A nanobody against the negative regulator GrlR

The target, GrlR from Enterobacterales: MKDGIYKMVFENNGQRNGQCDGVISIRKNHLNGGDNVFFYRGIINSEGVSLRVARINPGDTTVMNGIDNVELVLKLNESSFGANFEGHVWSRPDLTVRGSLTFLSDLL

The starting nanobody: QLQLVESGGGLVQAGGSLRLSCTASGSSYRMGWFRQGPGKEREFVAYISYIDGSPYYADSVKGRFTISRDNAKNTLYLQMNSLKSEDTAVYYCAATERLLSTDFVWGKGTRVTVSS

Structure prediction before any mutation:
Amino acid sequence: MKDGIYKMVFENNGQRNGQCDGVISIRKNHLNGGDNVFFYRGIINSEGVSLRVARINPGDTTVMNGIDNVELVLKLNESSFGANFEGHVWSRPDLTVRGSLTFLSDLL
Amino acid sequence: QLQLVESGGGLVQAGGSLRLSCTASGSSYRMGWFRQGPGKEREFVAYISYIDGSPYYADSVKGRFTISRDNAKNTLYLQMNSLKSEDTAVYYCAATERLLSTDFVWGKGTRVTVSS
Repeated sequence: MKDGIYKMVFENNGQRNGQCDGVISIRKNHLNGGDNVFFYRGIINSEGVSLRVARINPGDTTVMNGIDNVELVLKLNESSFGANFEGHVWSRPDLTVRGSLTFLSDLL
Repeated sequence: QLQLVESGGGLVQAGGSLRLSCTASGSSYRMGWFRQGPGKEREFVAYISYIDGSPYYADSVKGRFTISRDNAKNTLYLQMNSLKSEDTAVYYCAATERLLSTDFVWGKGTRVTVSS
């Protein structure tokens, strides 16, 4: 992935599940960012992406109740405008996730 | 081909401790411990994050169990303290040969029995 600032959207069955769009920075294969509920930390390597998603406020259950801290393993399908991703929860391969990254800006 | 061999299980009284070991022969990516209690489905216990090596635990074992890894020995450990009867299970080491694999490679398991 090219270094930059990206919009991140998680999808649920091809529809957004009421969650705000997130923003991440990618610098030298390290992802960092968040939305109004969660923050994100991850790494990209030749095999795929490992991404930690954790609540900003650990006691807040207003959005995605029951999801506090998860690790995702993701495959990126790169494009000229960013990437789509698909994968699953680290310990539960049956819990699949999908979404997109859209390039917004270069880094300073 | 990745193979996993567990050891360290046994019979222990409630409140006691055991240390499990899992040695991997071959390349492994996602490594962790799972367990299967009597009449229950296999459940997650603990793993080492691929991102930064940080440990993560199921709520039922937080504060009592400690996972660690010795990369030089390609060995994963699970220190189990303050054991309860609910911890009685066969404990399995699990790993993937590739980061994105949906298929874990499993060890044969090591039996832990906690008597009251």

Residues are numbered sequentially along each chain, not by an antibody convention. All structures and binding outcomes here are computed predictions, and none is an experimental measurement.

The site spans target strands carrying Arg41 to Asn45, Gly48 to Arg52 and Glu71 to Lys75, along with loops bearing Glu47, His88, Trp90 and Pro93. At the start, binder Tyr47, Ser49 and the backbone of Tyr50 hydrogen-bond to target Glu71. Binder Ile51 lies against the strands, and its neighbour Asp52 forms a salt bridge with target Arg41. Binder Phe34, Tyr47 and Phe104 gather around target Trp90, while binder Leu99 and Leu100 cover target Glu47, Gly48 and Val73.

The first variant combines Ile51Leu and Leu100Pro, and predicted binding is stronger. Binder residue 51 still meets target Ser50, Arg52 and Glu71, but trades target Leu51 for Gly42 and Ile43. Pro100 only grazes target Lys75, giving up the leucine's broad contact. Binder Arg30 shifts its hydrogen bonds from target His88 and the Trp90 backbone to Ser50 and the Glu47 backbone. This variant cannot show which swap helps, and both are carried forward.

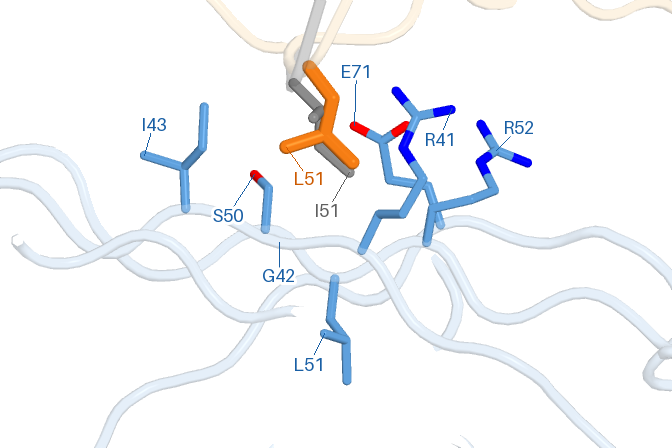
Ile51Leu beside target Gly42, Ile43, Ser50 and Arg52, with the old side chain gray, the new one orange and the target's residues blue. Each close-up shows one of several predicted models, with close polar atoms joined by dashes; a bond that most other predictions lack is treated as absent in the text.

Ser49His makes predicted binding far weaker. The binder's serine hydrogen-bonds to target Glu71, whereas the histidine variant cannot be placed reliably on the target. A ring may be too bulky where a small hydroxyl fits.

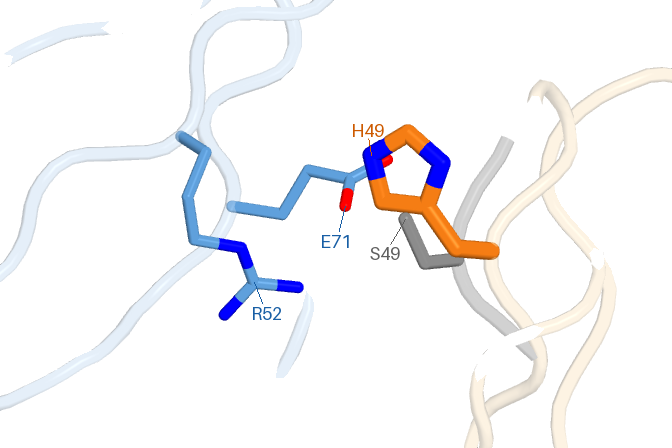
Ser49His near target Arg52 and Glu71, overlaid on the earlier design's pose.

With Met31Ile and Leu51Glu together, predicted binding is much weaker. Binder Met31 only brushes target Trp90, while binder Leu51 rests on the strands, and no dependable complex emerges once both change. A carboxylate beside target Glu71 could be repelled, but the effects of the two swaps cannot be separated.

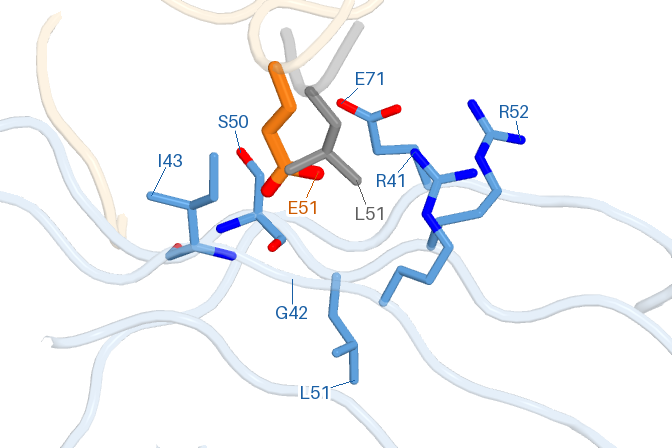
Leu51Glu among target Ile43, Ser50, Arg52 and Glu71, overlaid on the earlier pose.

Tyr47Trp gives far weaker predicted binding. The binder's tyrosine hydrogen-bonds to target Glu71 and lies against both it and Trp90. Tryptophan is larger and lacks the hydroxyl, which may matter, although its own contacts are too uncertain to describe.

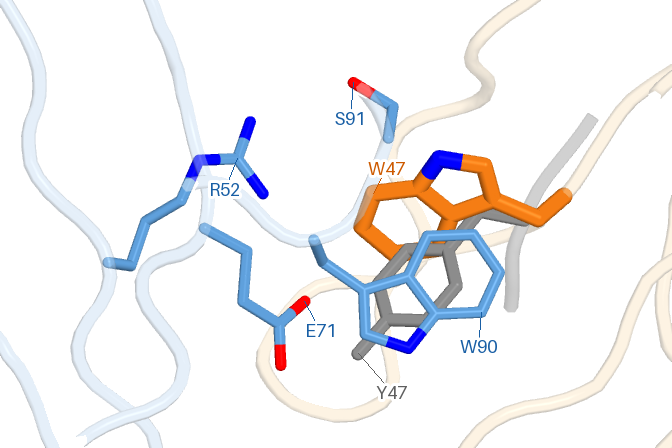
Tyr47Trp with target Arg52, Glu71, Trp90 and Ser91.

After Ser49Asn, predicted binding is much weaker. Asparagine could in principle replace the serine's hydrogen bond to target Glu71, yet the binder finds no convincing placement. Polarity alone seems insufficient here, and size probably matters too.

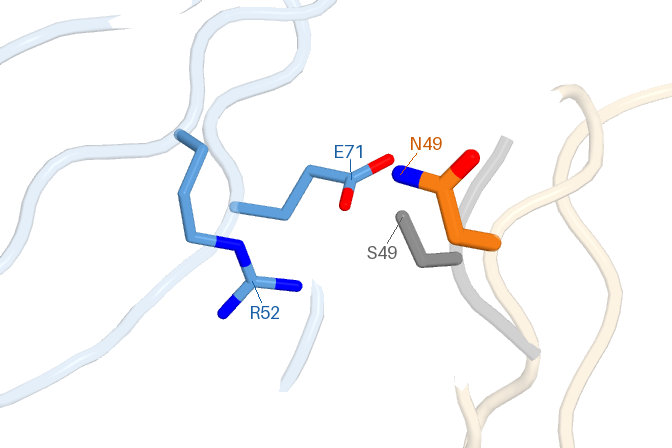
Ser49Asn near target Arg52 and Glu71, superimposed on the earlier pose.

Leu51Ile restores the binder's original residue, and predicted binding is stronger. Isoleucine keeps the leucine's contacts with target Gly42, Ile43, Ser50, Arg52 and Glu71 and adds target Leu51, so branching close to the backbone may fit these strands better. Binder Arg30 also regains contact with target Trp90, though binder Tyr50 loses its hydrogen bond to target Asn45. This becomes the best design so far. It differs from the start only by Leu100Pro, which points to that swap as the source of the earlier gain.

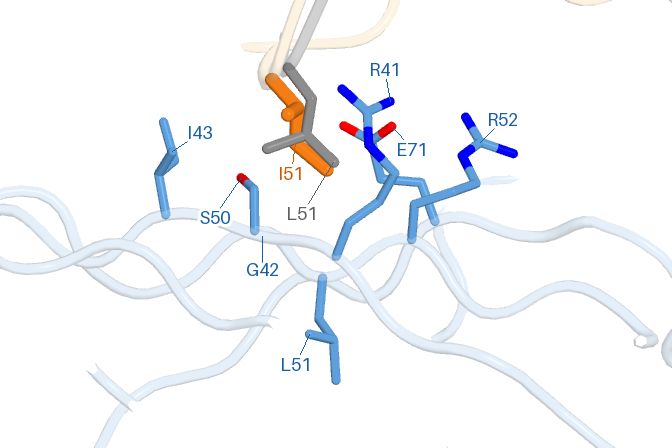
Leu51Ile against target Gly42, Ile43, Ser50, Leu51, Arg52 and Glu71.

Pairing Leu99His with Phe104Trp weakens predicted binding. Binder His99 stays on target Glu47 and Gly48 and adds a backbone-to-backbone hydrogen bond with Glu47, but loses the leucine's contact with target Lys75. Binder Trp104 retains target Trp90 and Pro93 while letting go of His88. The lost packing may outweigh the new bond, though neither swap can be blamed alone.

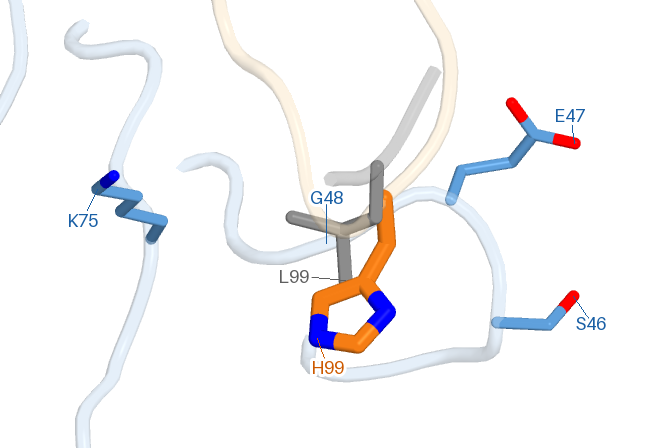
Leu99His beside target Ser46, Glu47, Gly48 and Lys75.

With Ile51Val, predicted binding is weaker. The shorter side chain touches target Arg41, Gly42, Ser50 and Leu51 but no longer reaches Ile43, Arg52 or Glu71. Valine branches as isoleucine does, so the result suggests that the reach of isoleucine's extra carbon also counts.

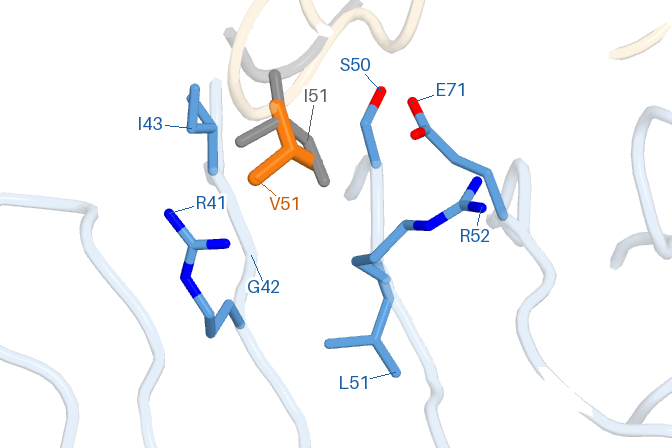
Ile51Val among target Arg41, Gly42, Ile43, Ser50, Leu51, Arg52 and Glu71.

Tyr47Trp is tried again, now with isoleucine at binder position 51, and predicted binding is far weaker. The tyrosine's hydrogen bond to target Glu71 and its packing against Trp90 give way to an unresolved complex. The poor fit thus appears to hold with either leucine or isoleucine at position 51.

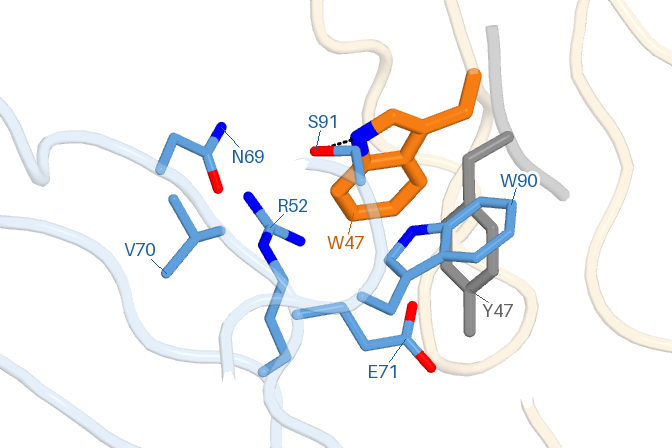
Tyr47Trp with target Arg52, Asn69, Glu71 and Trp90.

A variant carrying Ser49Gln and Arg98Asp has much weaker predicted binding. Beforehand, binder Ser49 hydrogen-bonds to target Glu71, and binder Arg98 forms a salt bridge with target Glu47. Afterwards there is no trustworthy arrangement to inspect. Crowding by glutamine, the reversal of charge, or both could be responsible.

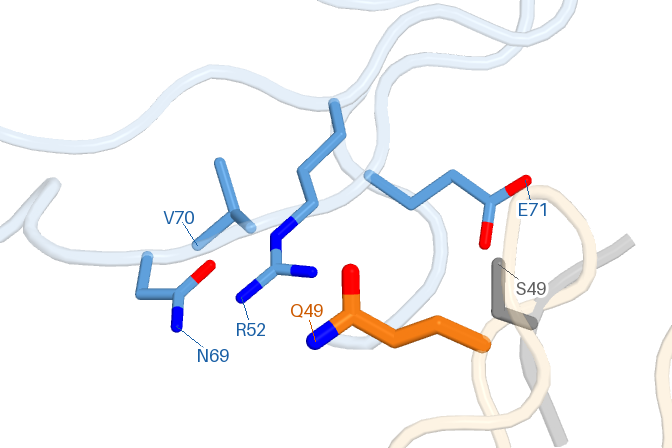
Ser49Gln near target Arg52, Asn69, Val70 and Glu71.

Pro100Trp leaves predicted binding far weaker. Where proline hardly meets target Lys75, tryptophan lies on target Asn45, Glu47 and Gly48. However, binder Arg98 loses its salt bridge to target Glu47, and binder Tyr50 comes away from target Ser50. The large ring may win its contacts at its neighbours' expense.

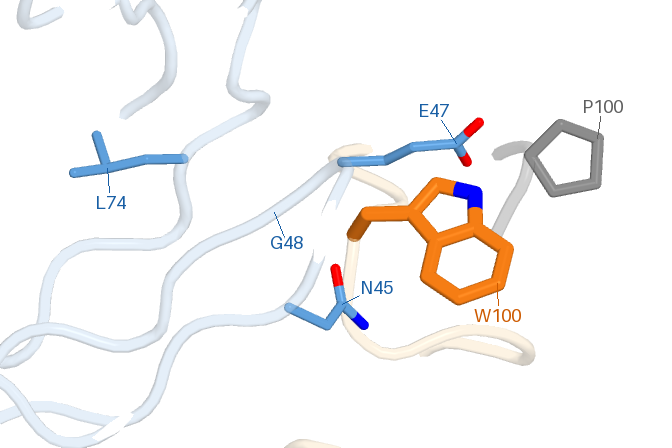
Pro100Trp with target Asn45, Glu47, Gly48 and Leu74, the old binder overlaid on the new pose.

Pro100Glu makes predicted binding stronger. The proline's faint contact with target Lys75 is replaced by glutamate lying against target Glu47, a pairing of like charges that does not explain the gain. Changes elsewhere may contribute: binder Arg30 adds a hydrogen bond to the backbone of target Val49, binder Leu99 reaches target Asn45, and binder Thr102 meets target Leu74. The Arg98 salt bridge and the Tyr50 contact vanish just as they do with tryptophan, so those losses alone are unlikely to explain that earlier result. Glu100 joins the best design so far.

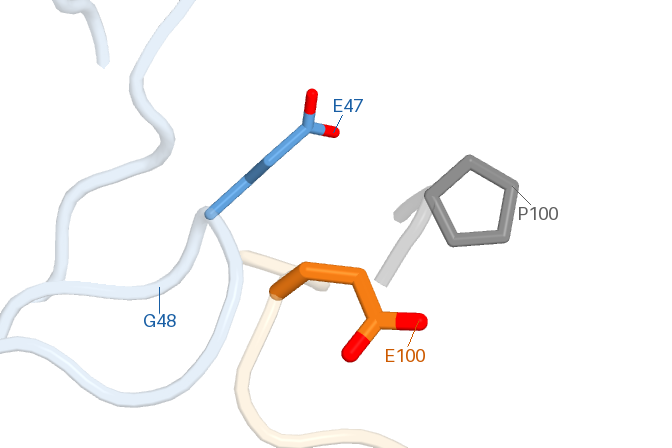
Pro100Glu with target Glu47 and Gly48, the old binder overlaid on the new pose.

With Tyr47Ser, predicted binding becomes much weaker. In the best design so far, this tyrosine hydrogen-bonds to target Arg52 and rests against Glu71 and Trp90. The serine variant has no well-defined position on the target. Its hydroxyl presumably sits too close to the backbone to substitute, and it has no ring to fill the gap.

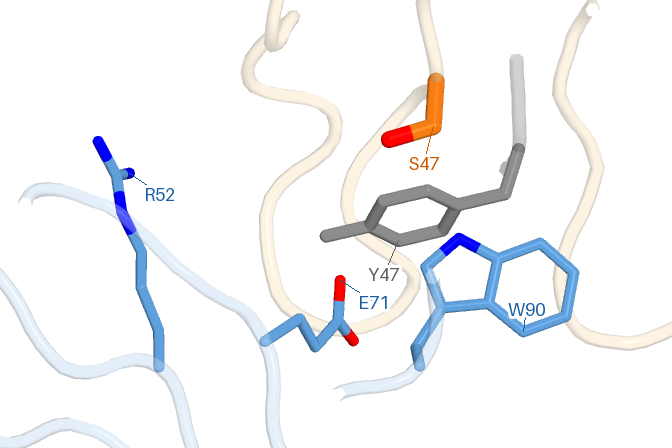
Tyr47Ser beside target Arg52, Glu71 and Trp90.

The swap Tyr47Leu greatly weakens predicted binding. Leucine still touches target Trp90, but loses both the packing against Glu71 and the hydrogen bond to Arg52. Binder Thr102 also parts from target Lys75. Taken with tryptophan and serine, this suggests that the position needs tyrosine's particular combination of ring size and hydroxyl.

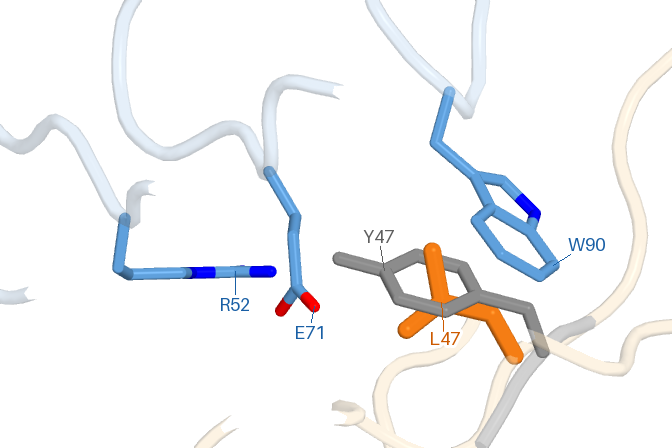
Tyr47Leu beside target Arg52, Glu71 and Trp90.

When Ile51Phe accompanies Phe104Trp, predicted binding is far weaker. The binder's isoleucine sits on target Ser50, Leu51, Arg52 and Glu71, and its Phe104 on target His88, Trp90 and Pro93. Enlarging both leaves the binding geometry uncertain. Crowding is plausible at either place, but neither swap is tested alone.

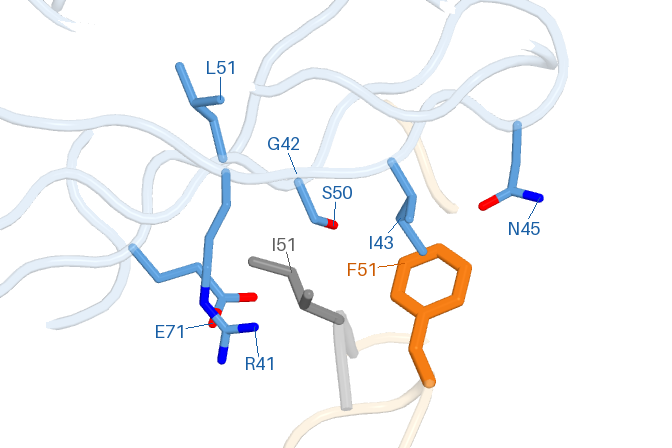
Ile51Phe near target Ile43, Ser50, Leu51 and Glu71, overlaid on the earlier pose.

Asp52Gln results in much weaker predicted binding. Neutral glutamine cannot reproduce the aspartate's salt bridge to target Arg41, and the variant settles into no reliable complex. That charge pair probably helps to position the binder's loop, although the added length could also interfere.

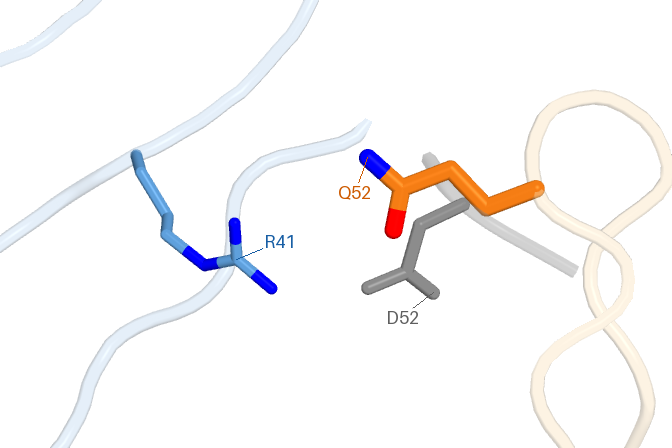
Asp52Gln with target Arg41, superimposed on the earlier pose.

For Gly32Ile with Ile51Asn, predicted binding is far weaker. Binder Gly32 only skims target Trp90, while binder Ile51 fits against the strands, and the contacts of their replacements cannot be assigned. Either bulk in place of glycine or a polar amide at a packing position could be at fault.

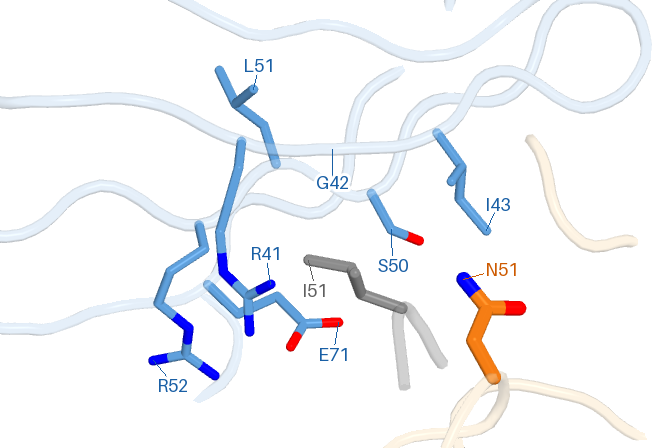
Ile51Asn among target Ser50, Leu51, Arg52 and Glu71, overlaid on the earlier pose.

Phe104Asn makes predicted binding much weaker. Phenylalanine spans target His88, Trp90 and Pro93, whereas asparagine reaches only Trp90. Binder Phe34 also loses target Pro93, binder Phe44 loses target Trp90, and binder Tyr47 no longer hydrogen-bonds to target Arg52. A new salt bridge from binder Asp52 to target Arg52 apparently does not compensate. The ring seems to support the whole aromatic cluster.

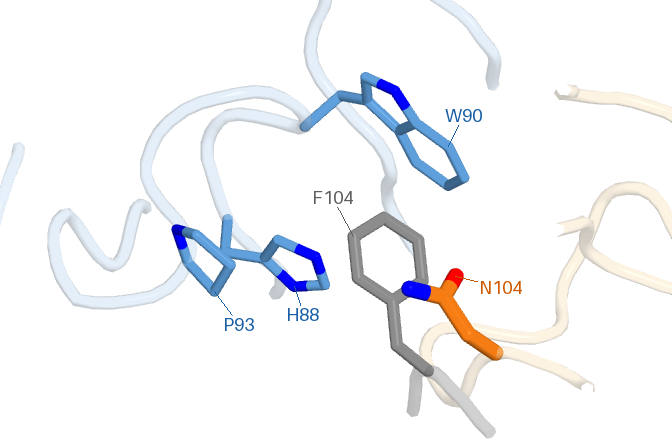
Phe104Asn against target His88, Trp90 and Pro93.

The best design overall is the Pro100Glu variant. Its only net change from the start is Leu100Glu, yet its predicted binding is far stronger and its interface is modelled with confidence.

Its sequence: QLQLVESGGGLVQAGGSLRLSCTASGSSYRMGWFRQGPGKEREFVAYISYIDGSPYYADSVKGRFTISRDNAKNTLYLQMNSLKSEDTAVYYCAATERLESTDFVWGKGTRVTVSS

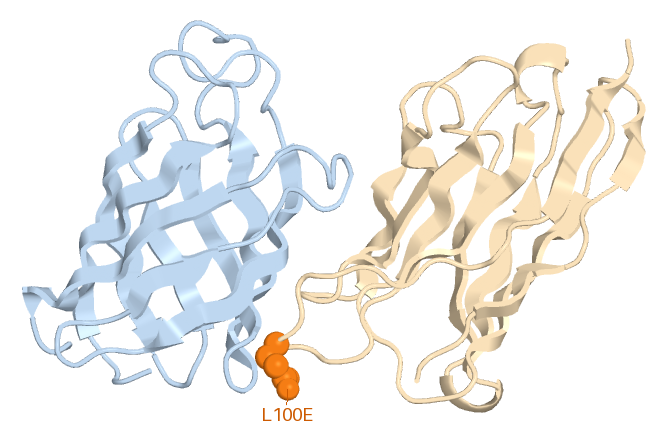
The whole final complex, with the target pale blue, the binder pale orange and the Leu100Glu side chain as orange spheres.

The predictions favor a binder that fits GrlR's strands closely. They prefer tyrosine at binder position 47, lying against target Glu71 and Trp90 with a hydrogen bond to Arg52, and a small serine at position 49 to bond with target Glu71. Isoleucine at position 51 packs across the strands, and aspartate at position 52 pairs with target Arg41. On the loop around target Trp90 they favor phenylalanine at binder position 104. Binder Arg30, Phe34, Phe44, Tyr50, Tyr56 and Thr102 also carry the modelled interface, but no swap tests them.

At binder position 100, the predictions favor glutamate over proline and proline over leucine, and they strongly disfavor tryptophan, so broad contact by that side chain is a poor guide. They also argue against enlarging binder Ser49, replacing Tyr47, neutralizing Asp52, shortening or reshaping Ile51, and exchanging Phe104 for a small polar residue.